Q: The target is bacterial SsrA-binding protein: MRIFNKRARFEYELTPERVEAGIVLKGVEAKSFRDNRIDLSQSHVRVLDGEVYLINANIPAKGILKYEPTRMRKLLLHRNEILALVTKTKQKNLQIVPTMMYNKHRRIKLELTLGKSKRKFEKKDSIKQKDVERDLALELKTRG

The starting minibinder is: DPYEEEQEEAFLERVRAFIRRYLASGRRLPVSELLDLFYLNDPGGGFYISEEDFREILEELRQ

A: All structures and binding effects discussed here are computed predictions, not measurements.

Q: The binder's Glu8 forms salt bridges with target Arg106 and Arg107, Asp42 grazes target Gly27, and Asp1 has no steady contact. Is changing Asp1 to Glu, Glu8 to Asp and Asp42 to Thr likely to harm binding?

A: Yes, likely very harmful. No reliable binding mode emerges. The shorter Asp8 may fall short of the arginines, though the mutations' effects can't be separated.

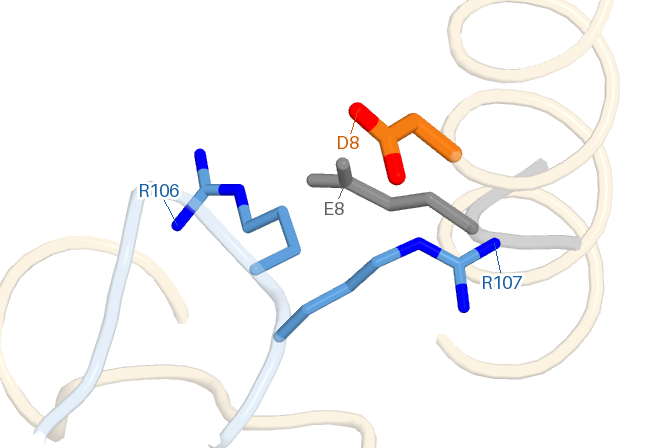
Glu8 to Asp beside Arg106 and Arg107, with the old side chain gray, the new one orange and target residues blue. Only one of the repeated predictions is pictured each time, with dashes for its possible hydrogen bonds; the text counts only contacts that most of the models share.

Q: Tyr39 rests against target Gly27 and Lys31, and Leu40 against target Gly63. Can I order Asp1 to Gln, Tyr39 to Arg and Leu40 to Tyr without losing binding?

A: No, binding likely drops sharply. The binder's placement becomes uncertain. Arg39 may be repelled by target Lys31, but any of the three could contribute.

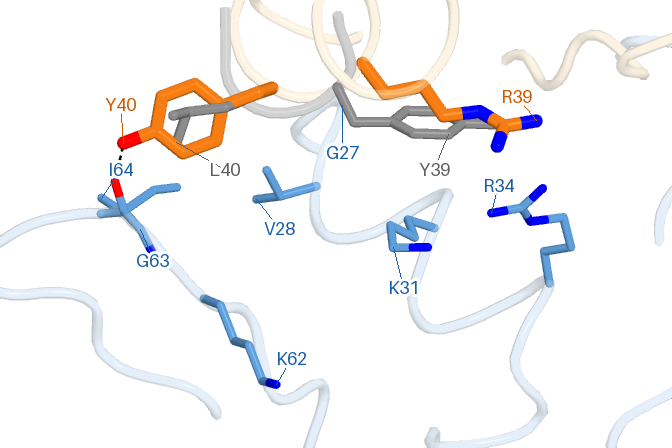
Tyr39 to Arg and Leu40 to Tyr, near target Gly27, Lys31 and Gly63.

Q: Gly45 shares a backbone hydrogen bond with target Leu25. Will Gly45 to Ile let the binder engage more strongly?

A: No, it is predicted to engage less strongly, with no dependable docking. This loop may need a backbone shape that glycine adopts more easily.

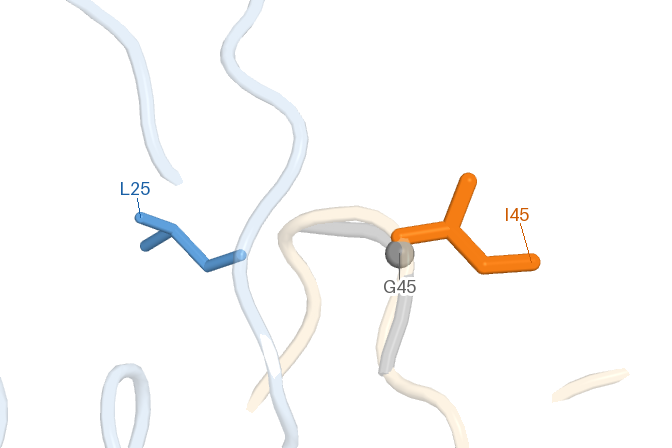
Gly45 to Ile, beside target Leu25.

Q: Tyr48 nestles among target Phe33, Arg34, Asn103, Arg106 and Ile108, hydrogen bonding to Asn103 and, backbone to backbone, Arg106. Is Tyr48 to Arg likely to hurt?

A: Yes, likely badly. No convincing complex forms, perhaps because a positive charge suits neither the hydrophobic patch nor its flanking arginines.

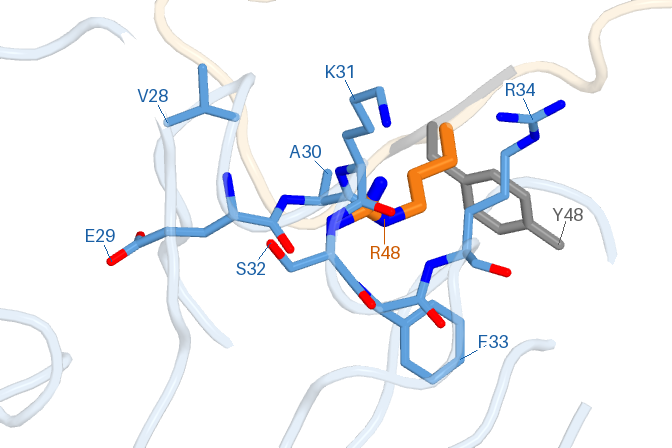
Tyr48 to Arg, overlaid on the earlier design's pose, near target Phe33 and Arg34.

Q: Asp36 forms a salt bridge with target Lys31, which Tyr39 also touches. Can I safely order Asp36 to Glu, Tyr39 to His and Gly45 to Met?

A: No, expect a large loss of binding. The contacts can't be trusted. Replacing the loop glycine is one suspect, given the earlier isoleucine result.

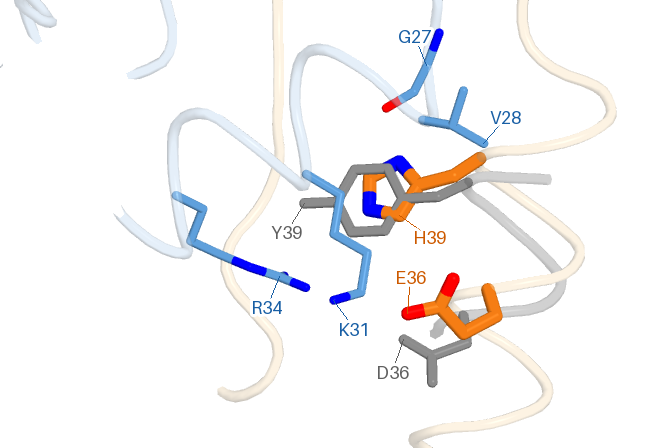
Tyr39 to His and Asp36 to Glu, near target Gly27 and Lys31.

Q: Phe47 lies against target Arg106 and Arg107. Will Phe47 to Tyr, with Tyr39 to Phe and Tyr48 to Arg, strengthen binding?

A: No, predicted binding is far weaker, with no settled arrangement. Arg48 is damaging alone, so this round says little about the aromatic swaps.

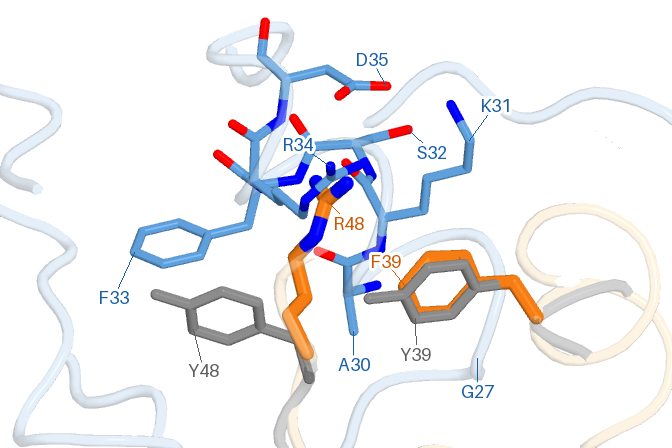
Tyr48 to Arg and Tyr39 to Phe, overlaid on the earlier design's pose, near target Lys31, Phe33 and Arg34.

Q: Leu12, in the first helix, also touches target Arg106. Is Leu12 to Tyr, with Asp36 to His and Phe47 to Glu, likely to be harmful?

A: Yes, likely severely. The binder can't be placed reliably. Losing both a salt bridge and aromatic packing may explain it.

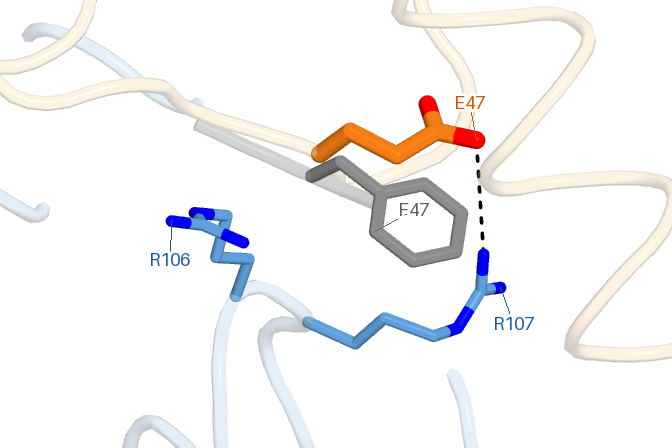
Phe47 to Glu, beside target Arg106 and Arg107.

Q: Glu4 pairs with target Arg107 and Lys109. Can I order Glu4 to Met, Tyr39 to Phe and Asp42 to Pro without worry?

A: No, binding likely falls steeply, and the interface is unresolved. Methionine can't form salt bridges and proline may distort the loop, but neither is tested alone.

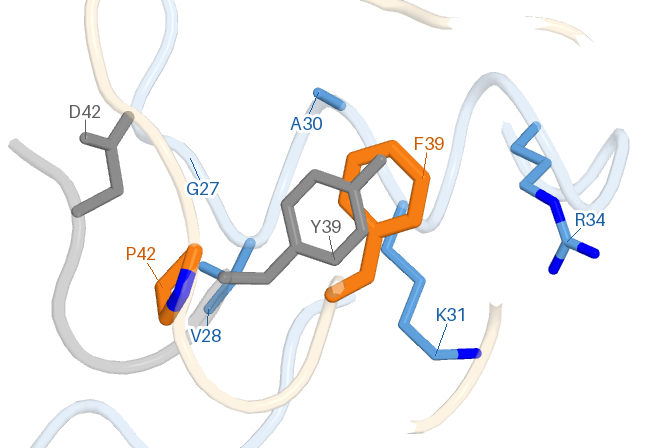
Tyr39 to Phe and Asp42 to Pro, near target Gly27 and Lys31.

Q: Glu5, in the first helix, only brushes target Arg107. Will Glu5 to Gln tighten binding?

A: No, it should bind about as strongly. Gln5 keeps that marginal contact, and Leu40 picks up target Val28. This charge seems dispensable, and the starting design remains the current lead.

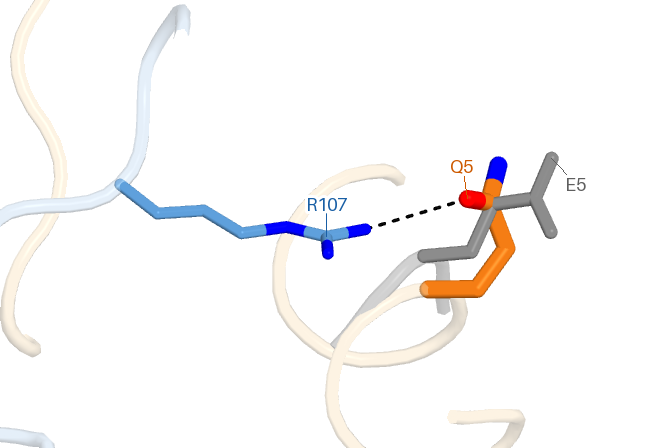
Glu5 to Gln, beside target Arg107.

Q: Back at the patch around target Phe33 and Ile108, is Tyr48 to Ile likely to be harmful?

A: No, likely beneficial, and it becomes the current lead. Ile48 touches target Ala30, Phe33, Asn103, Arg106 and Ile108, keeping the backbone bond but losing the hydrogen bond to Asn103. The binder's Glu8 also settles against target Arg106. A compact hydrophobic side chain seems to fit better than tyrosine or arginine.

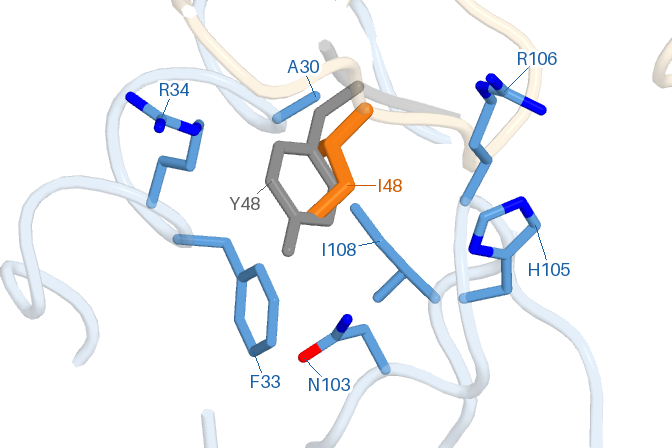
Tyr48 to Ile, among target Ala30, Phe33, Asn103 and Ile108.

Q: In this lead, Asp36 lies against target Lys31 and pairs with its charge. Can I order Asp36 to Trp without losing binding?

A: No, binding likely drops greatly. No credible docking remains, probably because a bulky ring replaces a small, complementary acid.

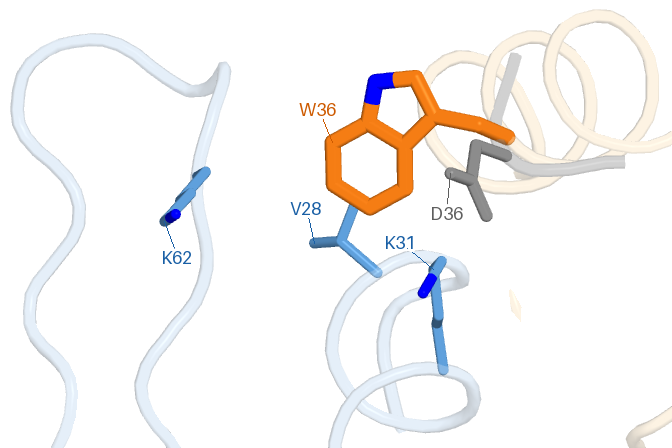
Asp36 to Trp, near target Val28, Lys31 and Lys62.

Q: Tyr39, in the second helix, contacts target Gly27 and Lys31 and bonds to the backbone of target Val28. Will Tyr39 to Trp engage more strongly?

A: No, less strongly in the prediction. Trp39 keeps those contacts and reaches target Ala30, but Asp42 loses its backbone bond to target Gly27, and Glu8 its packing against target Arg106. The larger ring may displace the neighboring loop.

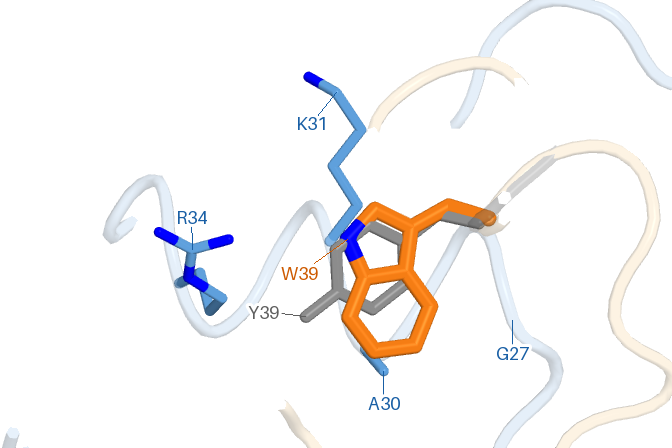
Tyr39 to Trp, near target Gly27, Ala30 and Lys31.

Q: Pro43 skims target Leu25, Lys26 and Gly27. Is Pro43 to Leu likely to hurt?

A: Yes, likely a great deal. The complex becomes ill-defined. With so little direct contact, proline probably matters by holding the loop's shape.

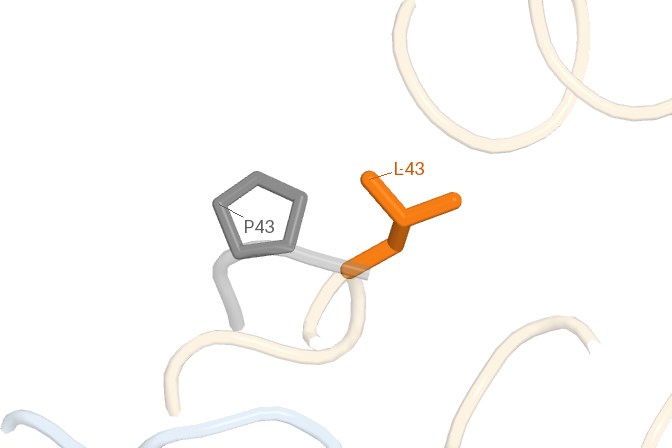
Pro43 to Leu, with no target residue close enough to draw.

Q: Glu4 forms salt bridges with target Arg107 and Lys109, Asp36 with target Lys31, and Asp53 with target Arg106. Can I safely order Glu4 to Asp, Asp36 to Ser and Asp53 to Arg?

A: No, expect much weaker binding. Asp4 keeps its bridges and Phe47 gains contact with target Arg106, but Ser36 hardly reaches its partner and Glu8 loses its bridge to target Arg107. Arg53 puts a like charge beside target Arg106. Poorer charge matching is the likely combined cause.

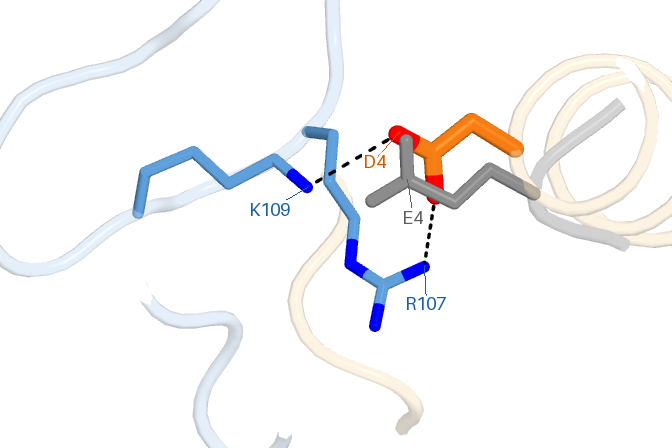
Glu4 to Asp, beside target Arg107 and Lys109.

Q: Returning to the proline that skims the target's loop, will Pro43 to Tyr strengthen binding?

A: No, predicted binding weakens. Tyr43 only grazes target Leu25, though Phe47 gains contact with target Arg106. As with leucine, lost rigidity may be the cost.

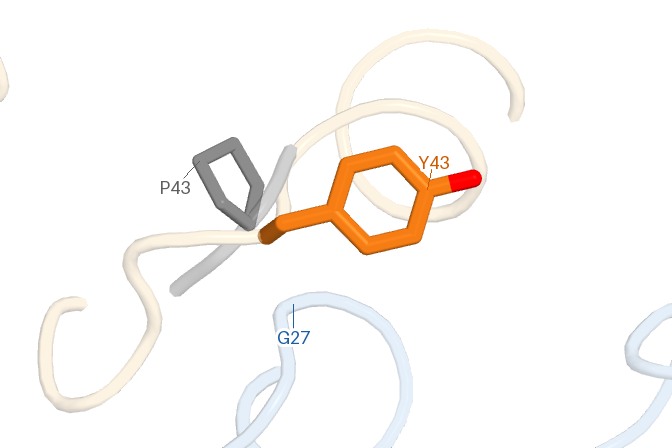
Pro43 to Tyr, near target Gly27.

Q: Asp42 shares a backbone hydrogen bond with target Gly27, while the binder's Gln7 and Glu9 make no steady contact. Is changing Gln7 to Met, Glu9 to Arg and Asp42 to Trp likely to be harmful?

A: No, likely beneficial, and all three join the current lead. Trp42 keeps the bond and also lies against target Gly27, while Met7 and Arg9 stay off the interface. Packing is lost between Glu8 and target Arg106, and between Ile48 and target Ala30. A broad ring may suit the exposed backbone at a glycine, but no round isolates it.

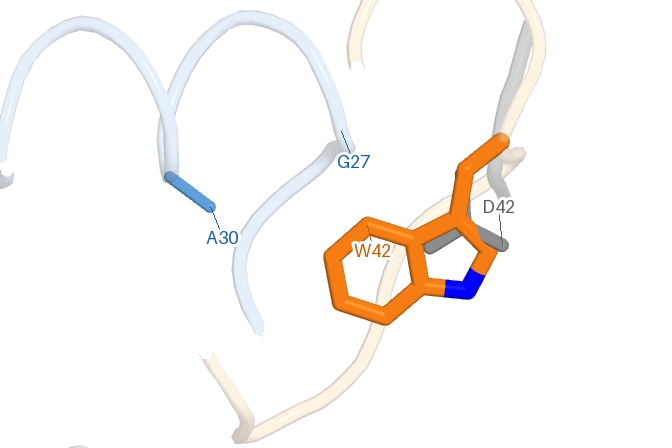
Asp42 to Trp, near target Gly27 and Ala30.

Q: Phe47 now rests on target Arg107, which Glu5 brushes, and the binder's Phe11 has no steady contact. Can I order Glu5 to Gln, Phe11 to Tyr and Phe47 to Trp without worry?

A: No, binding likely drops sharply. Trp47 spans target Arg106 and Arg107, Tyr11 grazes the former, and Gln5 loses contact. Glu8 loses its bridge to target Arg107, Tyr39 leaves target Ala30, and Ile48 trades target Arg34 for that alanine. Gln5 alone looks neutral in the starting design, so the larger aromatics may be shifting the interface.

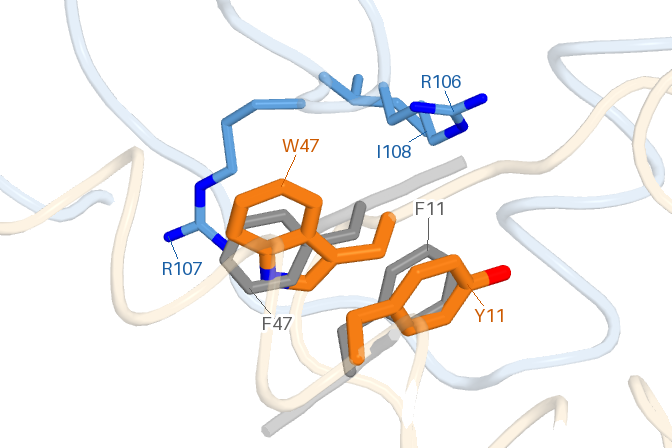
Phe47 to Trp and Phe11 to Tyr, near target Arg106, Arg107 and Ile108.

Q: Which design comes out best?

A: The one carrying Gln7 to Met, Glu9 to Arg, Asp42 to Trp and Tyr48 to Ile, predicted to bind far better than the start: DPYEEEMERAFLERVRAFIRRYLASGRRLPVSELLDLFYLNWPGGGFIISEEDFREILEELRQ

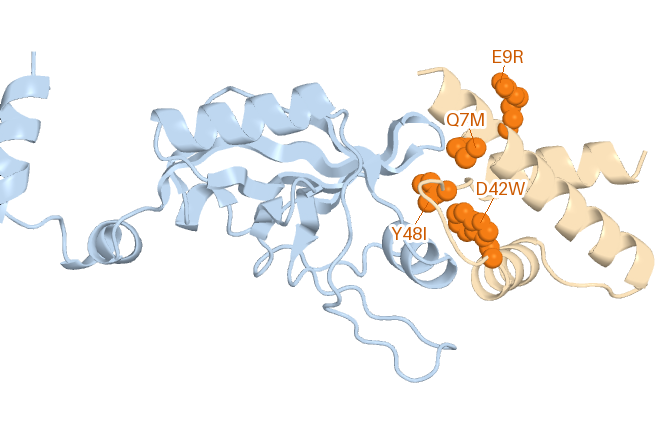
The final complex, with the target pale blue, the binder pale orange and the changed side chains as orange spheres.

Q: What does this target want from a binder?

A: The predictions favor acids facing its positive charges: Glu4 by target Arg107 and Lys109, Glu8 and Asp53 by target Arg106, and Asp36 by target Lys31. Much of that evidence comes from combined mutations.

They also favor a binder loop that hydrogen bonds backbone to backbone with target Leu25, Gly27, Arg106 and Ile108. In that loop, keep Pro43, Gly45 and Phe47, use a compact hydrophobic residue such as isoleucine at 48, and consider tryptophan at 42. On the binder's second helix, Tyr39 fares better than tryptophan.

Avoid positive charges beside the target's arginines and lysines, extra bulk at binder positions 36 and 39, and replacements for the proline and glycine that seem to shape the loop.